Student: The target is serine acetyltransferase from Kocuria turfanensis. The site is a largely hydrophobic, helical surface near its N-terminus, with adjoining loops.

Target sequence: MYVMMLLYRAQHEFQTENSSRGCVAICQIMQNVLVYYPRHIELPFSTVVGVGLRLPHPKNITVNSSARIGTSCTIYHNVTIGALEGDANAAPTIQDDVIIGTGAVVLGPVTIGSGAQVGANAVVTRDVPAGATVIGTNHLLRK

Starting minibinder, 93 residues: SLRARLKKLFREELKAHEGEIDEEEKEALMKYLNQLIDLVKQQPEDFTEEDFDIQIDLLEIMREHFKKIGKEEVAKKLEEAIRVFKEVKRRAQ

A model of the two together, with the target as the first chain:
């Protein structure tokens, strides 16, 4: 549902500066269609997102409304970008050119620096320096 | 302008999306386009000239994209929607 979400964001922004009955009706059609075809993507329209966001597998992605996402980021499926419990306004800042791997969880008022990579299933609760890679742990049964 | 900003944003973000649409999104888009066509035919007086122009711009951007990636059925529906919006705009204004 990535194309439908892009179209809805463009039309909704236009509606906020233009309240014609036609514009309102188009946004209502879009909302009704999006409700009928759920994709389990929660990316609030109030979330600040830079140009060039890629969602290669646009499923099961949840982004807190107070999060910020820079330009040219890639977010894989099963990703949560959320605020800490009890602090709904403390949400992550994702800078530019960041890749967030499948199943990753980024929580709290942390900054993910430009060009960083968050590995699959990583749980990130601390800042990640620009260009750094955060990985999940892999333990072999036989070392 | 708002129209120019929205057109640029939509084109850039759509271009950055390299993936194909799945069957669920295709069905949603086809349903949206059918309802959009019906709306503009039934309630043309609800649309300003700017509304017609922005919708035609967005539809043209989508048509170019879906033609490029070989989604003929979607591209044909987009062409229909564009023709309807242009014809209704001409008659109303």
């Amino acid at each position: 549902m990535y194309v439908m979400m892009l179209l809805y964001r463009a039309q909704h922004e236009f509606q906020t500066e233009n309240s014609s009955r036609g514009c309102v009706a188009i946004c209502q059609i879009m909302q009704n269609v999006l409700v009928y075809y759920p994709r389990h993507i929660e990316l609030p329209f109030s979330t600040v997102v830079g140009v060039g966001l890629r969602l290669p597998h646009p499923k099961n992605i949840t982004v807190n409304s107070s999060a910020r996402i820079g330009t040219s980021c890639t977010i894989y499926h099963n990703v949560t970008i959320g605020a800490l419990e009890g602090d709904a306004n403390a949400a992550p800042t994702i800078q530019d050119d960041v890749i967030i791997g499948t199943g990753a969880v980024v929580l709290g008022p942390v900054t993910i620096g430009s060009g960083a990579q968050v590995g699959a299933n990583a749980v990130v609760t601390r800042d990640v320096p620009a260009g750094a890679t955060v990985i999940g742990t892999n333990h072999l049964l036989r070392k | 302008s708002l129209r120019a900003r929205l057109k640029k944003l939509f084109r850039e973000e759509l271009k950055a999306h390299e993936g194909e649409i799945d069957e669920e999104e295709k069905e949603a888009l086809m349903k949206y386009l059918n309802q959009l066509i019906d709306l503009v035919k039934q309630q043309p007086e609800d649309f300003t000239e700017e509304d017609f122009d922005i919708q035609i711009d967005l539809l043209e951007i989508m048509r170019e994209h879906f033609k490029k990636i070989g989604k003929e059925e979607v591209a044909k529906k987009l062409e229909e929607a564009i023709r309807v919006f242009k014809e209704v705009k001409r008659r109303a204004q």

Tutor: All structures and binding effects here are computed predictions, not measurements. I mark target residues as such; the rest are the binder's.

Student: Should E18K+Y32D+D51N be considered a gain-of-binding mutant?

Tutor: No, it loses predicted binding heavily, leaving no reliable pose. In the starting design, our current lead, Y32 on helix 2 lies against target M4, L7, I26, I29 and M30, where aspartate is probably ill-suited. But D51, which hydrogen-bonds to target N18 and S20, changes too.

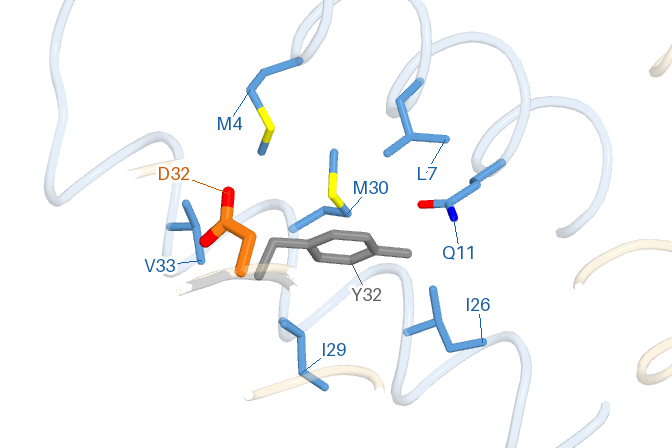
Y32D overlaid on the earlier pose, old side chain gray and new orange, with target residues including L7 and I26 blue. These views use one predicted model apiece and draw its polar contacts as dashes; the description keeps to bonds found in a majority of the models.

Student: How does F47S alter recognition of the target?

Tutor: Predicted recognition worsens sharply, with no dependable placement. Loop residue F47 covers target G22 and I26, and small, polar serine presumably cannot replace that hydrophobic surface.

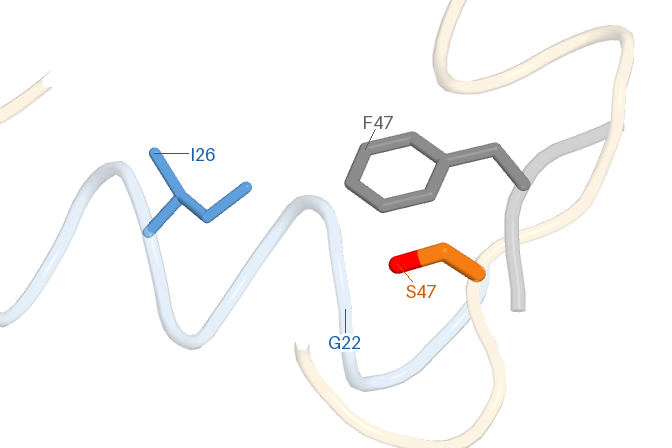
F47S beside target G22 and I26.

Student: How would you characterise the impact of E24S+A28H+F47E on the bound state?

Tutor: The modelled state is greatly destabilised, its geometry uncertain. Losing F47 could suffice, although histidine might also crowd target M1 and Y37, which A28 touches.

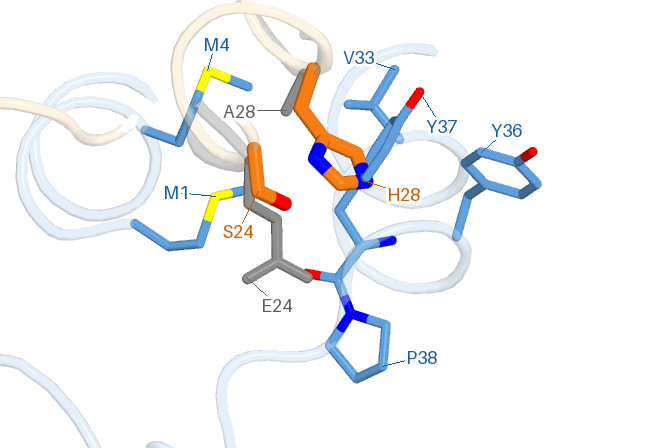
A28H and E24S overlaid on the earlier pose near target M1 and Y37.

Student: Predict the consequence of L9R+Y32L+D51I for target engagement.

Tutor: Probably much weaker engagement; no convincing complex emerges. Leucine cannot make Y32's hydrogen bond to target Q11, nor isoleucine D51's polar contacts. Their effects cannot be separated from L9R's.

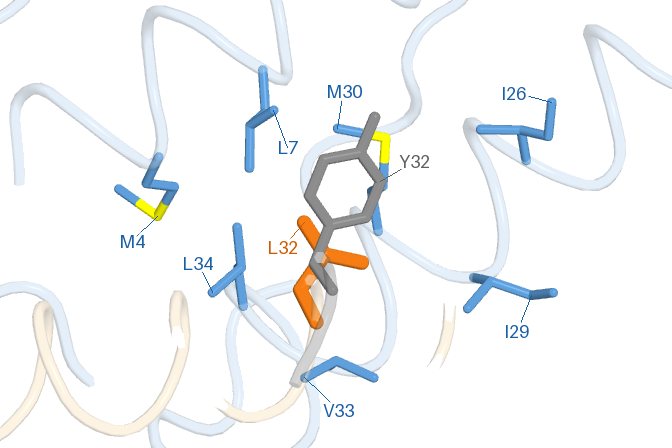
Y32L among target L7, I26, I29 and M30.

Student: Does L29S make this a better binder?

Tutor: No, it is predicted to be about the same. This helix 2 position leaves target M4 and just grazes target V3, so its packing seems dispensable. The current lead stays.

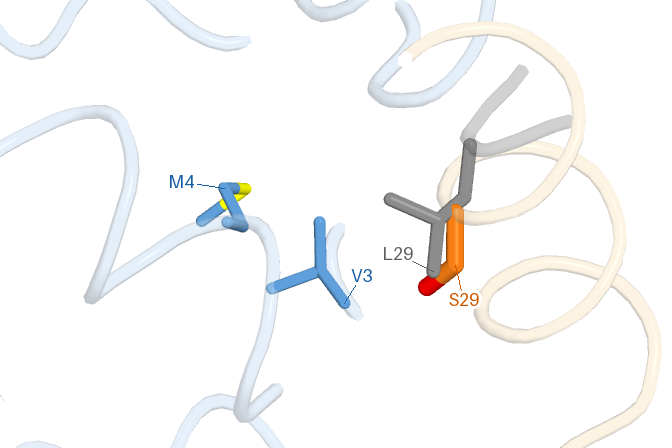
L29S near target V3 and M4.

Student: What's E25R+Q35R+D46T likely to do to binding?

Tutor: Likely diminish it greatly, with the pose unresolved. E25 hydrogen-bonds to the target's N-terminal backbone, Q35 touches target I29, and D46 pairs with target R21. Removing the acids plausibly spoils both polar attachments.

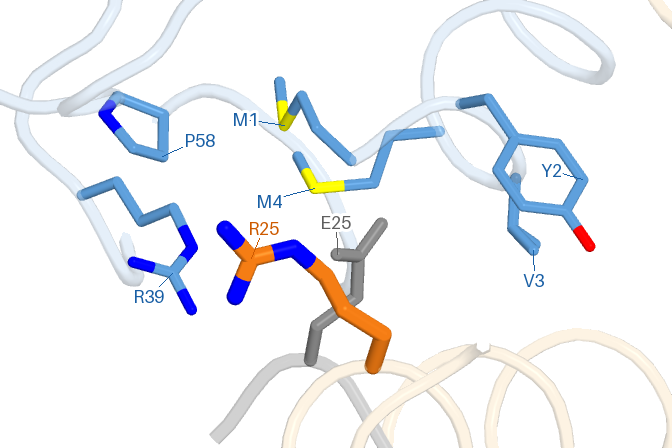
E25R near target M1, Y2, V3 and M4.

Student: Is E25K+L36Q+Q55P a gain-of-binding mutant?

Tutor: No, predicted binding falls steeply, without a trustworthy pose. Besides reversing E25's charge, it replaces L36 and Q55, both resting on target I26. Proline may also distort helix 3.

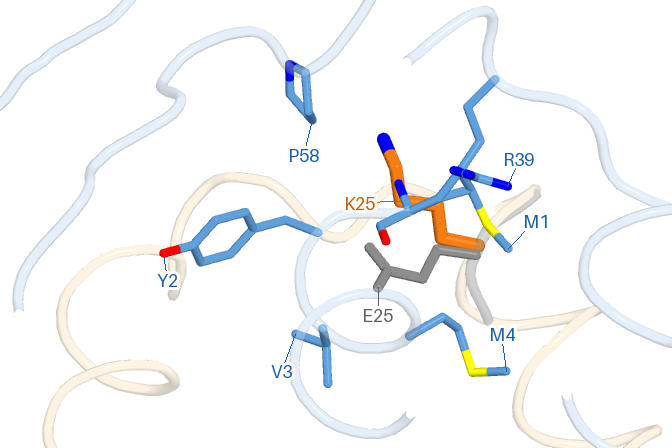
E25K overlaid on the earlier pose near target M1 through M4.

Student: How does A28E alter recognition?

Tutor: Predicted recognition improves. Alanine on helix 2 touches target M1 and Y37; glutamate instead forms a salt bridge with target R39, a plausible source of the gain. This becomes the current lead.

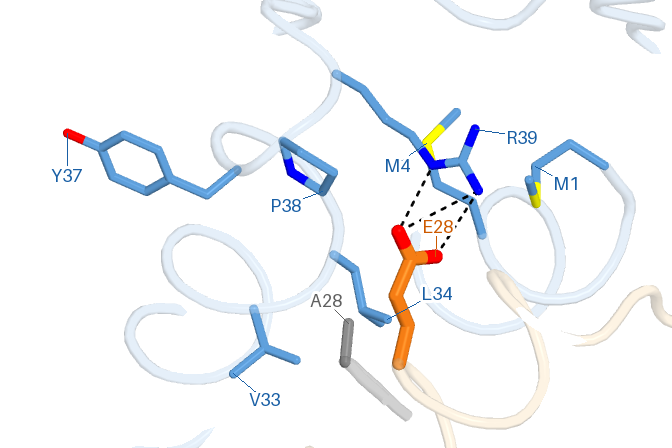
A28E with target M1, Y37 and R39.

Student: How does L29F affect the bound state?

Tutor: It is essentially unaltered in the prediction. Either side chain touches target V3, so extra bulk apparently adds little. L29 stays.

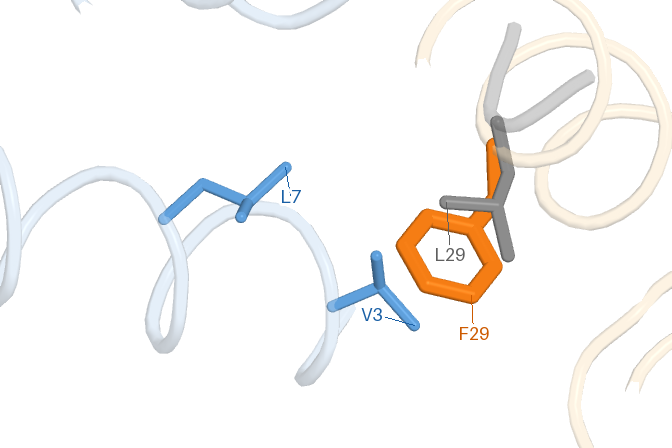
L29F beside target V3 and L7.

Student: Predict what F10R+E12Q+E13Y does to engagement.

Tutor: Probably weaker engagement. On helix 1, arginine loses F10's packing against target L6 and A10, and tyrosine loses E13's salt bridge to target R9. New contacts, Q12 with target V51 and Y13 with target Y2, apparently cannot compensate.

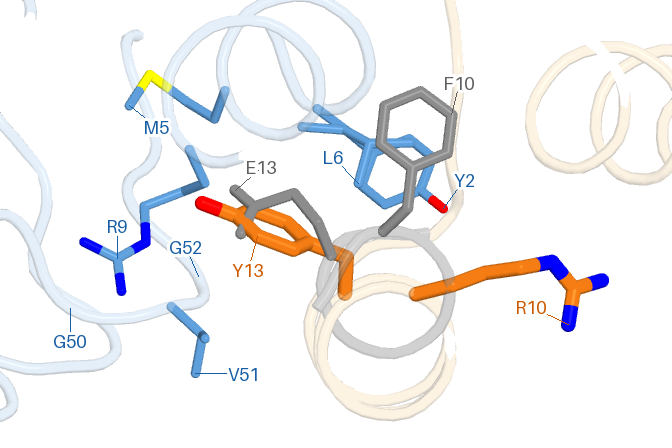
E13Y and F10R near target Y2, L6 and R9.

Student: Does Q55D make a better binder?

Tutor: No, a far worse one in the prediction, with no clear placement. Q55 on helix 3 lies against target I26; a shorter, charged side chain probably fits that hydrophobic neighbourhood poorly.

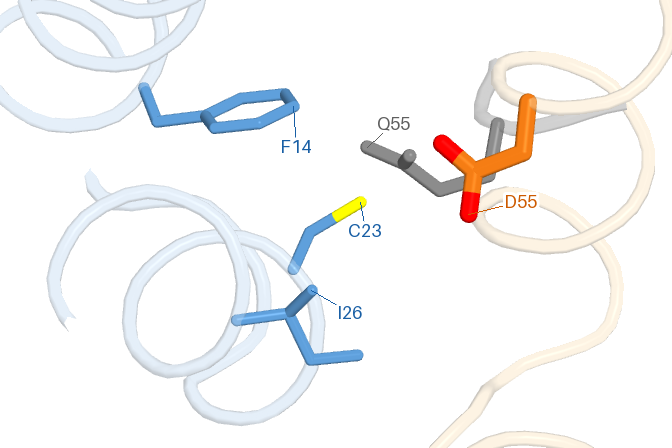
Q55D near target F14, C23 and I26.

Student: What's R5W+L9V+E28D likely to do to binding?

Tutor: Likely nothing much, so the current lead stays. W5 trades salt bridges with target E13 and E17 for packing and a hydrogen bond on target E13. V9 touches target R9 and E13, and the shorter D28 still reaches target R39.

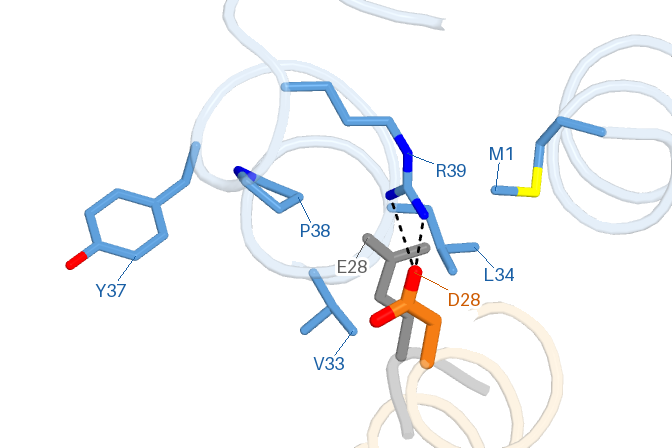
E28D near target Y37 and R39.

Student: Should E13L+E20I+I54L count as gaining binding?

Tutor: No, it loses predicted binding badly, and its pose is uncertain. Leucine cannot keep E13's salt bridge to target R9, though reshaping I54 against target F14, or removing the loop charge at E20, could contribute.

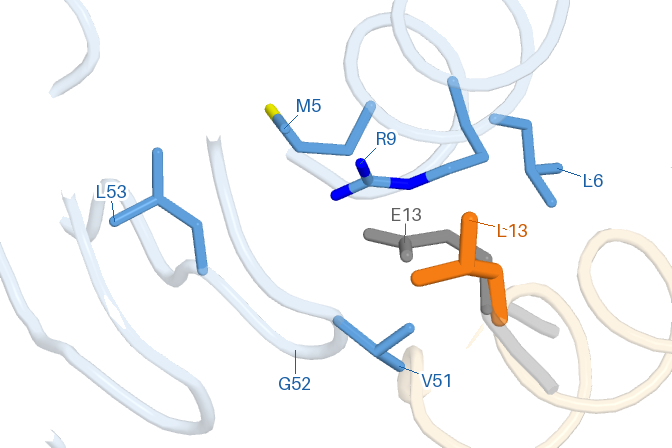
E13L overlaid on the earlier pose near target L6, R9 and V51.

Student: How does R5L+E12Q+I69F change recognition?

Tutor: Modelled recognition worsens. L5 loses the salt bridges to target E13 and E17 and, unlike tryptophan, supplies no replacement contact. That seems the likeliest cause, as positions 12 and 69 scarcely meet the target.

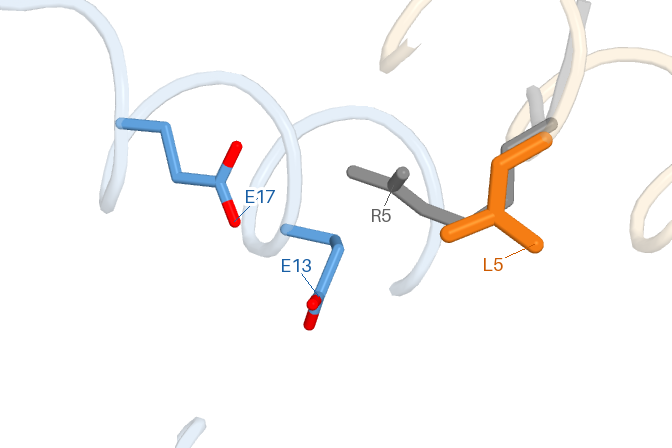
R5L with target E13 and E17.

Student: What is the impact of K15R+K26E+E28P on the bound state?

Tutor: It is predicted to be roughly unaltered, so the current lead stays. Positions 15 and 26 make no lasting target contact. Proline loses the bridge to target R39, but E20 gains one to target R54, perhaps compensating.

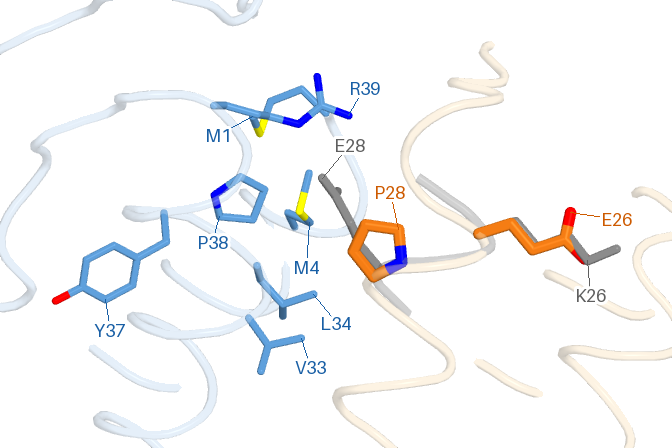
E28P and K26E with target V33, L34 and R39.

Student: Predict the effect of R5K+I21V+D51L on engagement.

Tutor: Probably far weaker engagement, with no credible pose. Leucine cannot keep D51's hydrogen bond to target S20. Shortening R5 near the target's acids, or I21 against target Y2, may also matter.

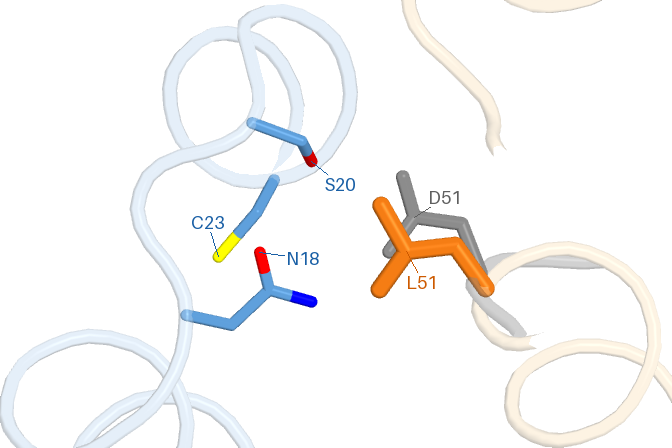
D51L overlaid on the earlier pose near target N18, S20 and C23.

Student: Does A16L+H17Q+D51E make a better binder?

Tutor: Yes, it is predicted to, and becomes the current lead. L16 settles against target V51 and G52, which alanine only brushes. Q17 keeps histidine's hydrogen bond to the target L53 backbone, while E51 retains target S20 and reaches target F14. Added packing may explain the shared gain.

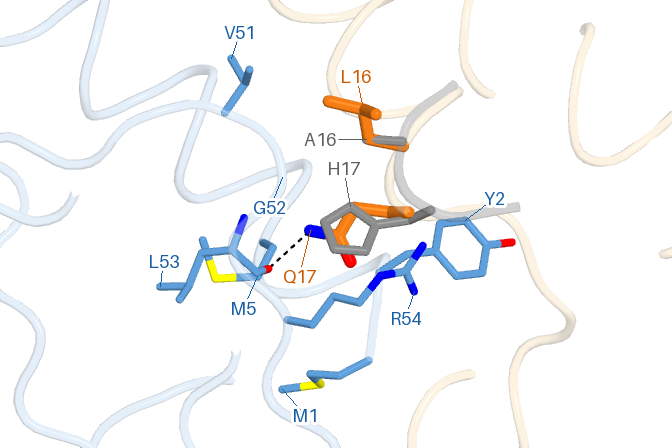
H17Q and A16L near target Y2, V51, G52 and L53.

Student: What's F10Y+I82V+A92L likely to do to binding?

Tutor: Likely enhance it, and all three edits carry forward. Y10 still touches target L6 and adds a hydrogen bond to its backbone. V82 and L92 on helix 4 lack steady target contacts but could act through the fold.

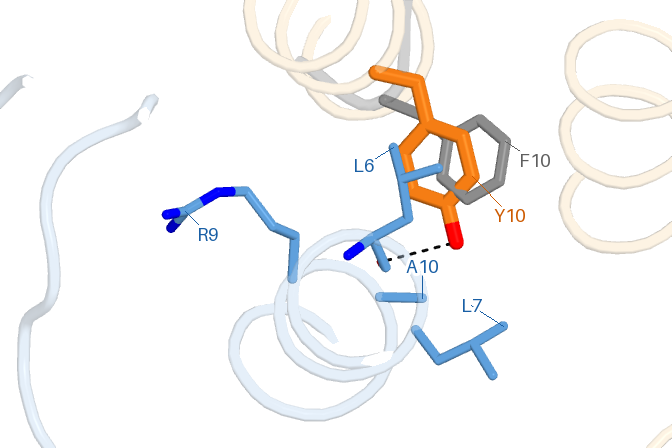
F10Y beside target L6, R9 and A10.

Student: Should Q42N+Q43R+I54V be considered a gain-of-binding mutant?

Tutor: Yes, it gains predicted binding and becomes the current lead. V54 stays on target F14, E50 joins it, and Q55 hydrogen-bonds to target Q11. Yet R43 approaches the like-charged target R21 and Y10 loses its backbone bond, so the contacts do not clearly explain the gain.

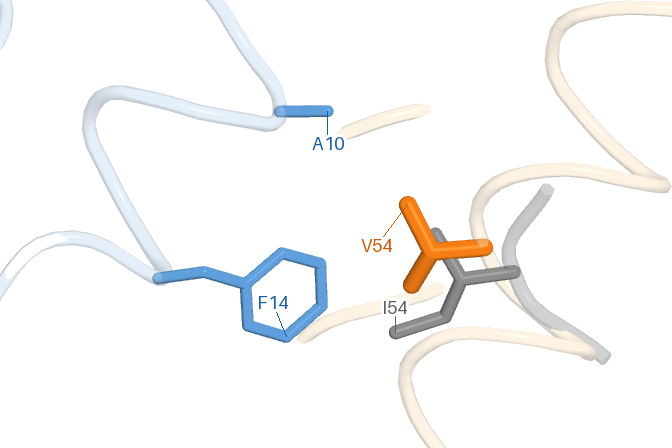
I54V near target A10 and F14.

Student: Which design is best overall?

Tutor: The one carrying F10Y+A16L+H17Q+A28E+Q42N+Q43R+D51E+I54V+I82V+A92L. It is predicted to bind far better than the start, with a confidently modelled interface.

Its sequence: SLRARLKKLYREELKLQEGEIDEEEKEELMKYLNQLIDLVKNRPEDFTEEEFDVQIDLLEIMREHFKKIGKEEVAKKLEEAVRVFKEVKRRLQ

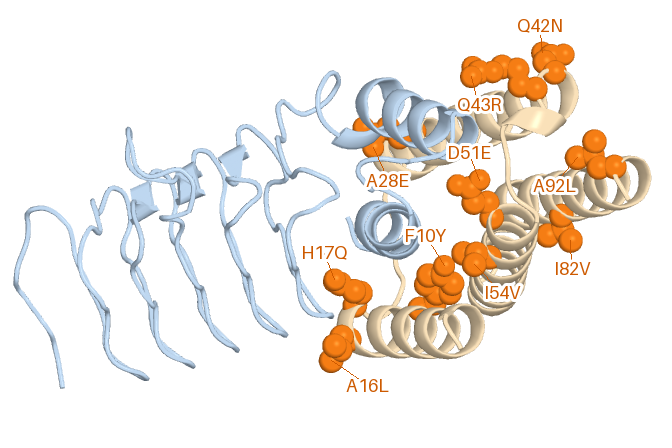
The final complex, target pale blue and binder pale orange, with side chains changed from the start as orange spheres.

Student: What does this target want from a binder?

Tutor: The predictions favor hydrophobic cover around target I26 and I29, from aromatic Y32 and F47 alongside L36 and L39, with neutral Q55 nearby. On helix 1, they favor an aromatic at 10 against target L6, and leucine at 16 by target V51.

Around that core they favor polar partners: R5 for target E13, E13 for target R9, E25 for the target's N-terminal backbone, D46 for target R21, and an acid at 51 for target S20. Glutamate at 28 beats alanine, though its bridge to target R39 appears replaceable, and position 29 tolerates small or large side chains.

They argue most directly against serine at 47 and aspartate at 55. Replacing Y32 or stripping the acids at 13, 25 and 51 also looks risky, although that evidence comes from combined edits.